Designing a nanobody against a Toprim domain-containing protein

The starting design is a 118-residue nanobody with no reliably predicted way of sitting on its target, a Toprim domain-containing protein (or possibly one domain of it). Every structure here, like every gain, loss or tie, is computed rather than measured.

Target: MRRNLLITETTMKGKGSQKQARLERLKNEIVDYVATTPGASAADIVAFLSNERKMRNHGLTTRKVGLFIPRYLSEMINFRLDSSTGKRIYHLAS

Starting nanobody: EVQLVESGGGLVQPGGSLRLSCAASDYPVSLLNTGWYRQAPGKGREFVAAISDGGRIYYADSVKGRFTISRDNSKNTVYLQMNSLRAEDTAVYYCAALLKGKPLRLYWGQGTQVTVSS

Computed backbone of the complex, before any changes:
């Protein structure tokens, strides 16, 4: 195949590269928070990352975090269920 | 490949002190988020303390005021000074290092045993 219209390929490539960079930053920020915060819930992660201003434009929710972690960070983050609330409490995988 | 070697564990009486060392090799410790975790028998591994690559320091509530984390970049080593030790501090202590980047890398040491017993 061809990579063709230079403008179109350059635009798509740049957009994909920005999307990948945002994904990698989100991975880094979640792992960093979980690594330093005992008893971290999805709500705690959302609140912390949103308040750091650089993550406000990610539109994070507890549902998004709950889906993101097992999809992208399963090798690095695990959880236990809090017996009183049933919520996931995240910690680094061993 | 980052390698971490813990040392300094041992048997100590309640109220005593120990200093743990985590020597990093093959990568500057100043560029790592490094922390201490512990695991008591029959329990999950829990966070104790961490120092970020920027020097920000974090402690679990259960150890604040008793434990101090520090970093000596010239020796490529992170320390955990543990004072006023209690029986509930008994655990295997692991050093962990997070290399942020693409890809993210998480490294664990082999652990050092700390036993607080009268």
């Amino acid at each position: 195949m061809r990579r063709n219209l230079l403008i179109t390929e350059t635009t798509m490539k740049g957009k994909g590269s920005q999307k990948q960079a945002r994904l990698e930053r989100l991975k880094n920020e979640i792992v960093d928070y979980v690594a330093t915060t005992p008893g971290a819930s999805a709500a705690d992660i959302v609140a912390f990352l949103s308040n750091e201003r650089k993550m406000r434009n990610h539109g994070l929710t507890t549902r998004k975090v709950g889906l993101f972690i097992p999809r992208y960070l399963s090798e690095m983050i695990n959880f236990r269920l809090d017996s009183s609330t049933g919520k996931r409490i995240y910690h680094l995988a061993s | 490949e980052v390698q971490l070697v813990e040392s300094g564990g041992g048997l100590v009486q309640p109220g005593g002190s120990l200093r743990l060392s985590c020597a990093a090799s093959d990568y500057p410790v100043s560029l790592l988020n490094t922390g201490w975790y512990r695991q008591a028998p029959g329990k999950g591994r829990e966070f104790v303390a961490a120092i970020s690559d920027g020097g920000r320091i974090y402690y679990a509530d259960s150890v604040k005021g008793r434990f101090t984390i520090s970093r000596d970049n010239s020796k490529n080593t992170v320390y955990l000074q543990m004072n006023s030790l209690r029986a509930e501090d008994t655990a295997v202590y692991y050093c962990a290092a997070l290399l942020k980047g693409k890809p993210l890398r998480l490294y664990w040491g082999q652990g050092t045993q700390v036993t607080v017993s009268s």

Residues are numbered sequentially along each chain, without an antibody scheme. Each candidate mutates the best design so far in the nanobody's binding loops, CDR1, CDR2 or CDR3.

Q: After Leu98 to Asn and Lys102 to Ser, how well does the nanobody bind?

A: Less well, by prediction. Neither version settles on the target, so no contacts explain these CDR3 mutations, and the starting design stays.

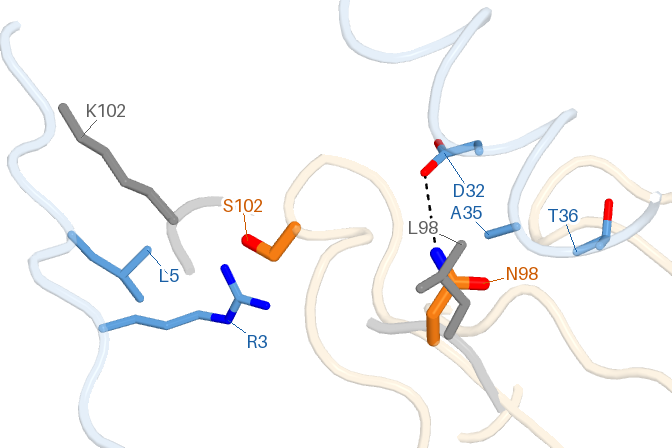
Leu98 to Asn and Lys102 to Ser (old side chains gray, new orange) near target Asp32, Ala35 and Thr36 (blue), with the old binder overlaid on the new pose. Throughout, dashed lines are the polar contacts of just the one model drawn; the description keeps to bonds found in a majority of the models.

Q: Is Tyr58 to Thr with Leu106 to Trp an improvement?

A: No, it is a predicted step backward. CDR2 loses an aromatic ring and CDR3 gains one, but the nanobody's placement remains too uncertain to interpret.

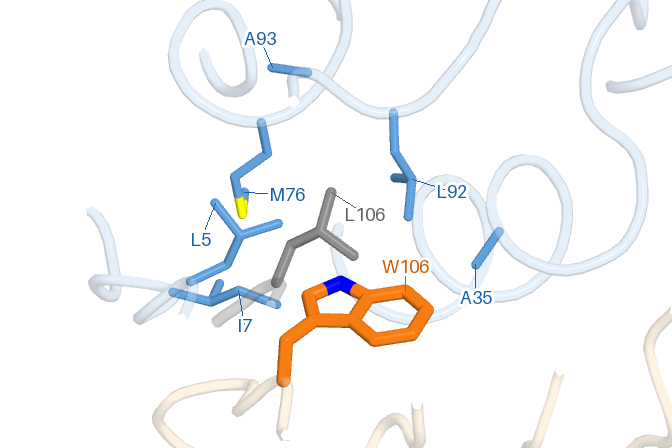
Leu106 to Trp near target Ala35, Met76 and Leu92.

Q: Is the candidate with Gly101 to Arg and Leu106 to Phe worse at binding?

A: Yes, it is computed to be worse. Both mutations add bulk to CDR3, and again no dependable interface emerges.

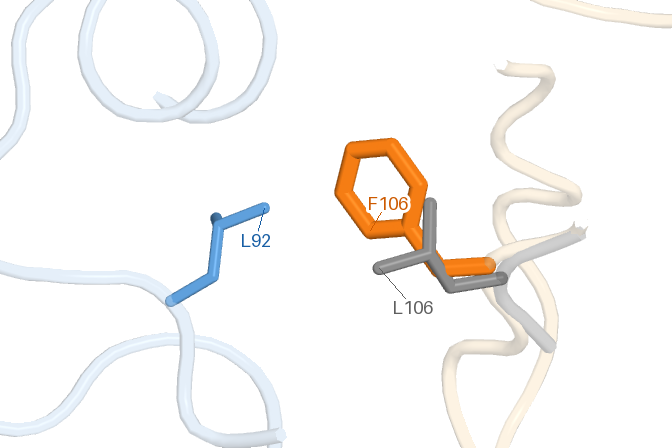
Leu106 to Phe beside target Leu92, with the old binder overlaid on the new pose.

Q: With Gly101 to Asn and Arg105 to Lys, does the nanobody hold on as well as before?

A: No, it is expected to hold on less well. CDR3 keeps its charge and loses a flexible glycine, but without a settled pose the cause is unclear.

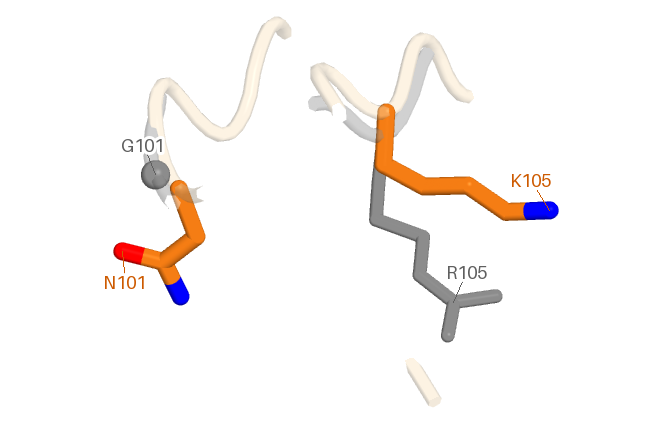
Gly101 to Asn and Arg105 to Lys, with the old binder overlaid on the new pose and no target residue close enough to draw.

Q: Is Asn33 to Thr with Tyr58 to Thr better, worse or the same?

A: Far better, by prediction, and a defined interface appears. Thr33 in CDR1 packs against target Asp32 and hydrogen bonds to it. Thr58 in CDR2 rests on target Thr36 and hydrogen bonds to its backbone. Threonine offers a hydroxyl and a methyl on a short frame, which plausibly suits close polar contact. Neither mutation can take sole credit, and both carry forward.

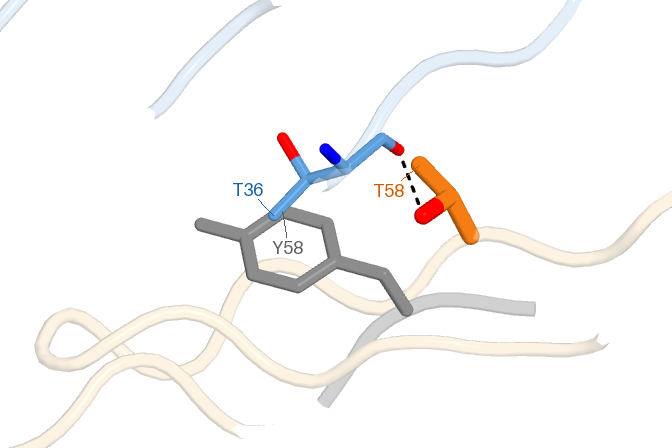
Tyr58 to Thr beside target Thr36.

Q: After Gly101 to Val and Leu106 to Val, how well does this candidate bind?

A: Predicted binding is far weaker. In CDR3, the Gly101 backbone hydrogen bonds to target Asn28, whereas valine finds no lasting contact. Val106 keeps leucine's partners, target Met76 and Leu92. Elsewhere, binder Tyr37 loses target Leu92, though binder Trp108 gains target Ser94. A branched residue at 101 may distort the loop.

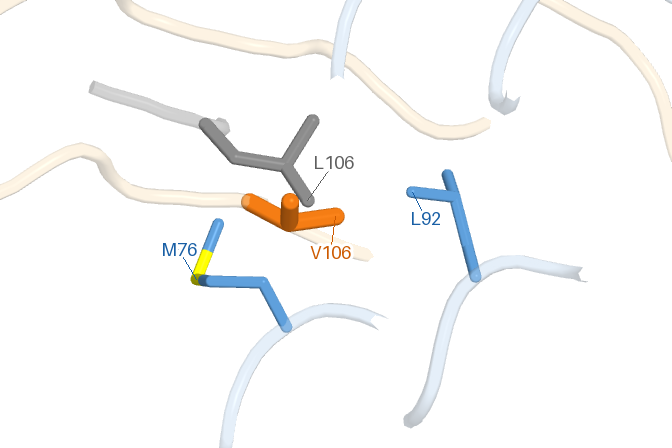
Leu106 to Val against target Met76 and Leu92.

Q: Does Gly101 to Asp with Leu104 to Ser improve on the best design so far?

A: No, it is a large predicted setback, and the pose becomes uncertain. Leu104 in CDR3 lies across target Lys27, Asn28, Val31 and Met76, a partly greasy patch that small, polar serine probably covers poorly. Replacing Gly101 may also contribute.

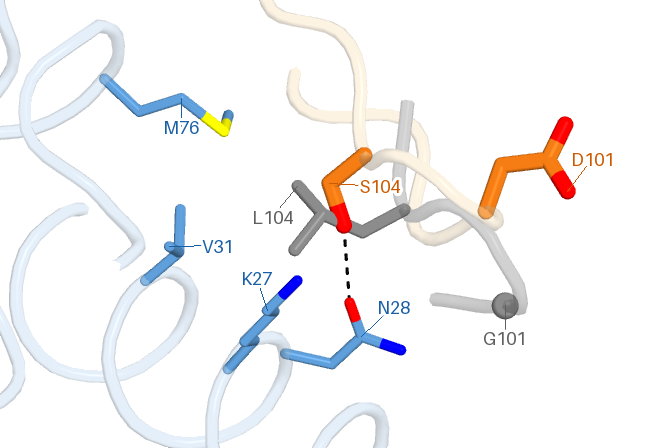
Leu104 to Ser and Gly101 to Asp with target Lys27, Asn28, Val31 and Met76.

Q: Is Lys100 to Arg with Leu104 to Val worse at binding?

A: No, it is modelled as better. Like lysine, Arg100 in CDR3 packs against target Asn28 and Asp32 and forms a salt bridge with target Glu29, but it also bridges to Asp32. Its broad charged tip seems to suit this acidic stretch of helix, although the target's positive Arg53 remains nearby. Val104 keeps target Asn28, Val31 and Met76 while releasing Lys27. The pair carries forward and shares the credit.

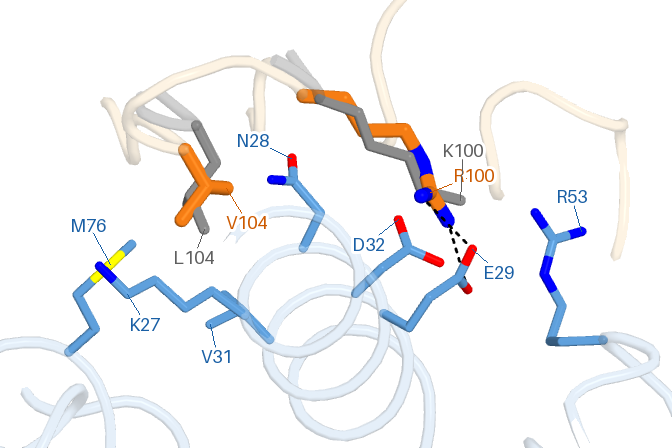
Lys100 to Arg and Leu104 to Val among target Asn28, Glu29, Val31, Asp32, Arg53 and Met76.

Q: With Leu98 to Val, does the nanobody still hold on as well?

A: Yes, and it is predicted to hold on better. This CDR3 residue stays against target Val31 but leaves Asp32. Binder Val104 now reaches target Lys27, and binder Trp108 meets target Ser94 and hydrogen bonds to the backbone of target Ala93. The shorter side chain may let its neighbours settle closer. Val98 is kept.

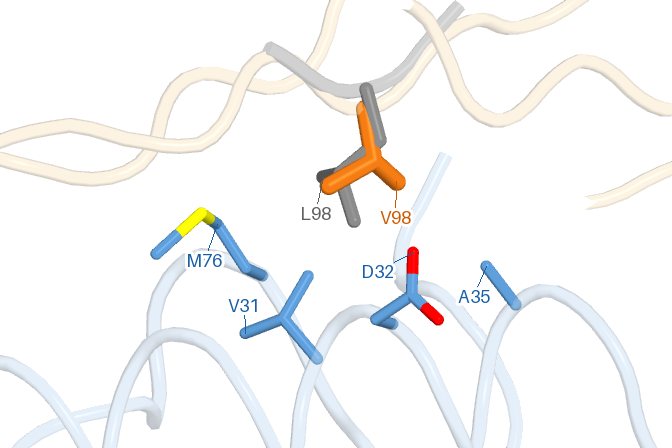
Leu98 to Val near target Val31, Asp32, Ala35 and Met76.

Q: Is Ser52 to Ala better, worse or the same?

A: About the same, as computed. Either residue in CDR2 only grazes target Thr36, suggesting that the hydroxyl contributes little. Ser52 stays.

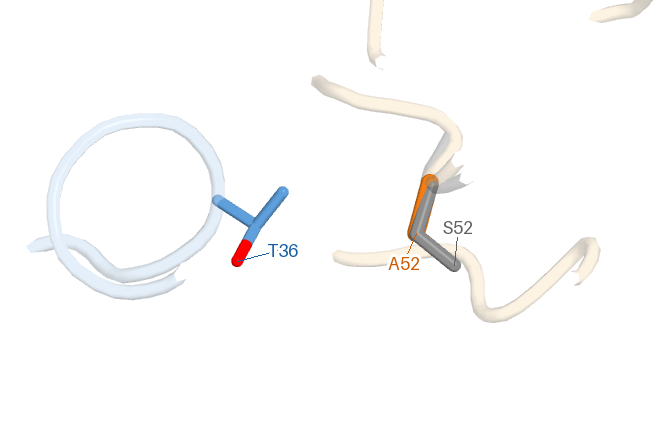
Ser52 to Ala beside target Thr36.

Q: How well does the nanobody bind after Arg56 to Thr and Gly101 to Asn?

A: Less well, according to the prediction. Arg56 in CDR2 hydrogen bonds to target Thr36 and leans on target Phe48, and threonine, probably too short, does neither. Asn101 preserves the backbone bond to target Asn28, so the contacts point toward position 56 without isolating it.

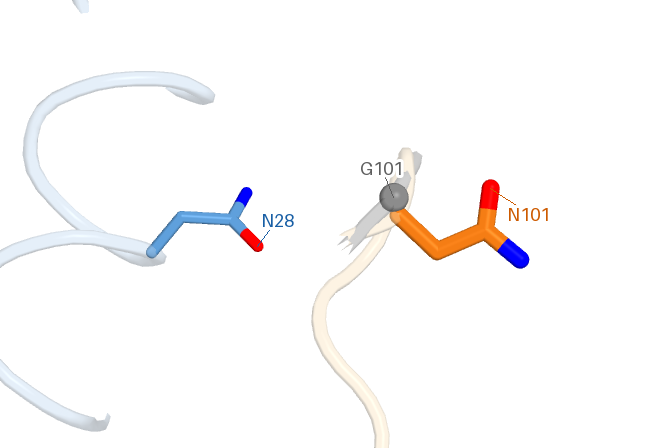
Gly101 to Asn beside target Asn28.

Q: Is Ser52 to Tyr with Tyr59 to His an improvement?

A: No, modelled binding declines. In CDR2, Tyr52 packs against target Thr36 and hydrogen bonds to it, but binder Arg56 loses its own bond there, perhaps crowded by the ring. Position 59 only brushes target Pro38 either way. A new contact can come at an existing one's expense.

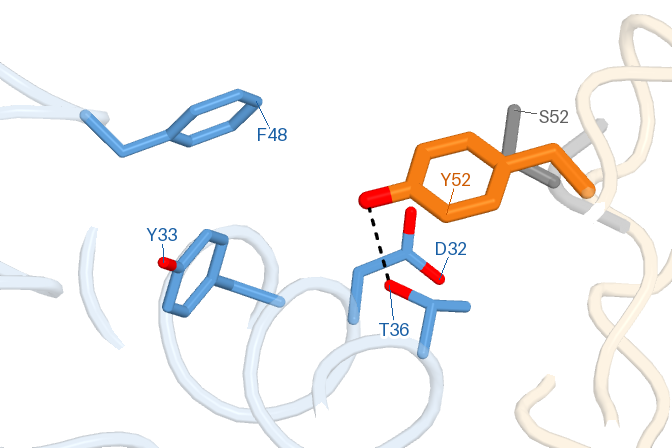
Ser52 to Tyr among target Asp32, Tyr33, Thr36 and Phe48.

Q: Is the candidate with Arg100 to Met and Pro103 to Asp worse at binding?

A: Yes, it is predicted to be worse. Met100 lies against target Asn28, Val31 and Asp32 but cannot form arginine's salt bridges. Pro103 in CDR3 skims target Glu24, while aspartate makes no stable contact and might be repelled. Binder Arg56 gains a salt bridge to target Asp32, yet binder Thr33, Val104 and Trp108 each lose some packing. Poorer charge matching is a plausible cause.

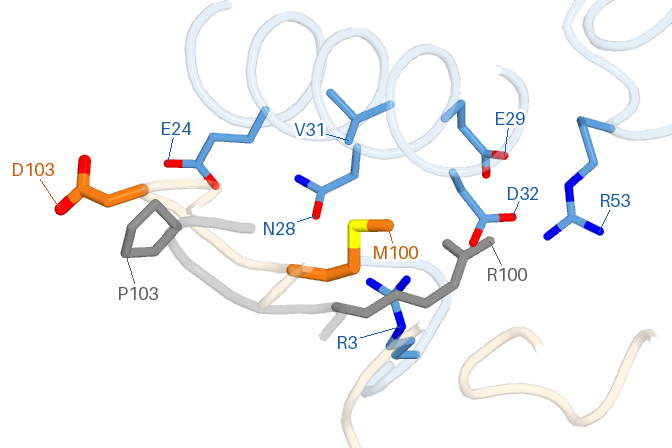
Arg100 to Met and Pro103 to Asp near target Glu24, Asn28, Glu29, Val31 and Asp32.

Q: With Lys102 to Ser and Leu106 to Val, does the nanobody keep its hold?

A: Yes, it is expected to hold about as well. Position 102 still touches target Glu24, and position 106 still meets target Met76 and Leu92. Both CDR3 sites appear to tolerate smaller residues, but the best design so far is unchanged.

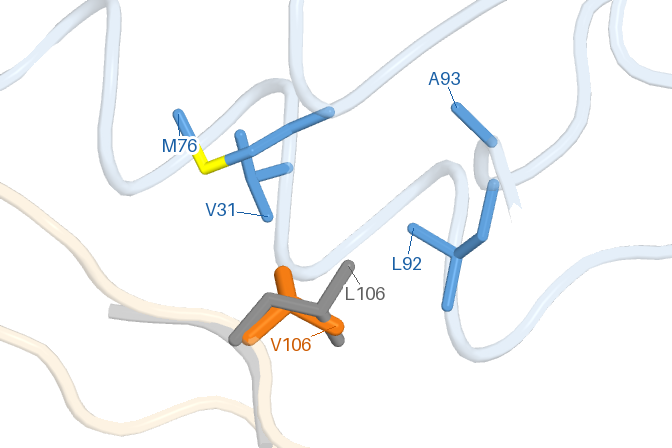
Leu106 to Val near target Val31, Met76, Leu92 and Ala93.

Q: Is Gly101 to Ser with Val104 to Tyr better, worse or the same?

A: Far worse, by prediction, with no reliable placement left. Tyrosine may be too large for valine's spot against target Lys27, Asn28, Val31 and Met76, and serine may disturb the backbone that bonds to target Asn28. Their effects cannot be separated.

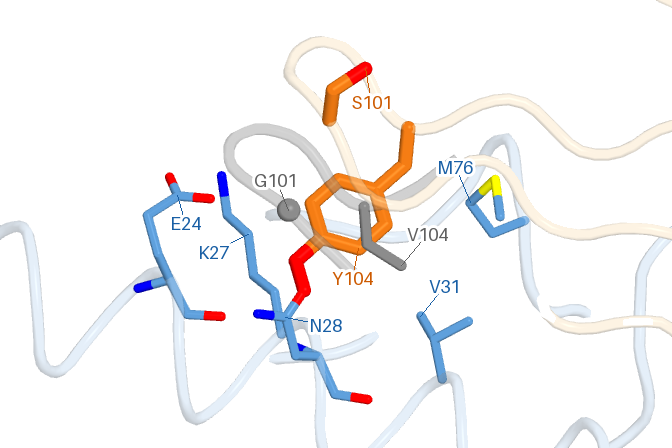
Val104 to Tyr and Gly101 to Ser with target Lys27, Asn28, Val31 and Met76.

Q: After Gly101 to Val and Pro103 to Gly, how well does the nanobody bind?

A: Much less well, as modelled. Val101 again loses the bond to target Asn28, and Gly103 only skims target Glu24 and Asn28. Binder Arg100 gains a hydrogen bond to the Asn28 backbone but loses its salt bridge with target Glu29, while binder Lys102 and Trp108 leave target Glu24 and Leu92, respectively. Changing where CDR3 can flex probably reshapes it.

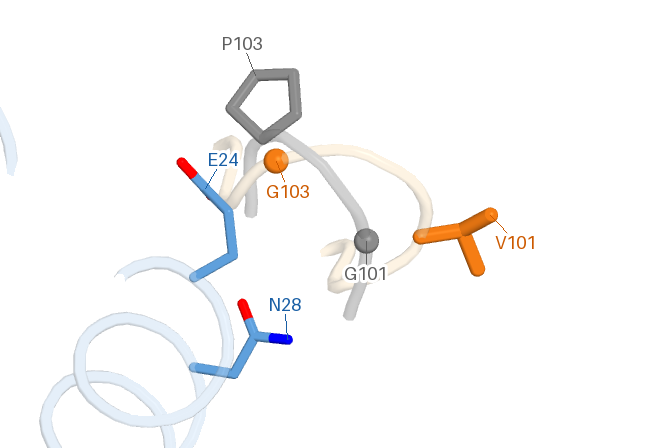
Gly101 to Val and Pro103 to Gly near target Glu24 and Asn28.

The best design overall carries Asn33 to Thr, Tyr58 to Thr, Leu98 to Val, Lys100 to Arg and Leu104 to Val. It has a confidently modelled interface and is predicted to bind far better than the start.

Final nanobody: EVQLVESGGGLVQPGGSLRLSCAASDYPVSLLTTGWYRQAPGKGREFVAAISDGGRITYADSVKGRFTISRDNSKNTVYLQMNSLRAEDTAVYYCAAVLRGKPVRLYWGQGTQVTVSS

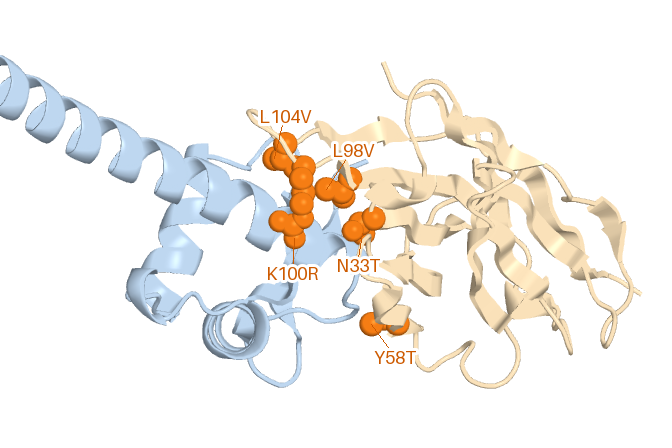
The final complex, with the target pale blue, the nanobody pale orange and the mutated side chains as orange spheres.

Against this target, the predictions favor compact side chains and matched charges along the helix from target Glu24 to Thr36. Binder threonines at 33 and 58 supply hydrogen bonds to target Asp32 and Thr36. Long arginines suit binder position 100, facing target Glu29 and Asp32, and position 56, reaching target Thr36 and Phe48. Modest hydrophobic residues at binder positions 98, 104 and 106 cover target Val31, Met76 and Leu92, with the nanobody's framework residues Tyr37, Arg45, Phe47 and Trp108 extending the interface.

The predictions also favor keeping binder Gly101, since every candidate replacing it fares worse, though always alongside another mutation. With the same caveat, they argue against serine or tyrosine at 104, a bulky ring at 52, and giving up the arginine at 56 or 100.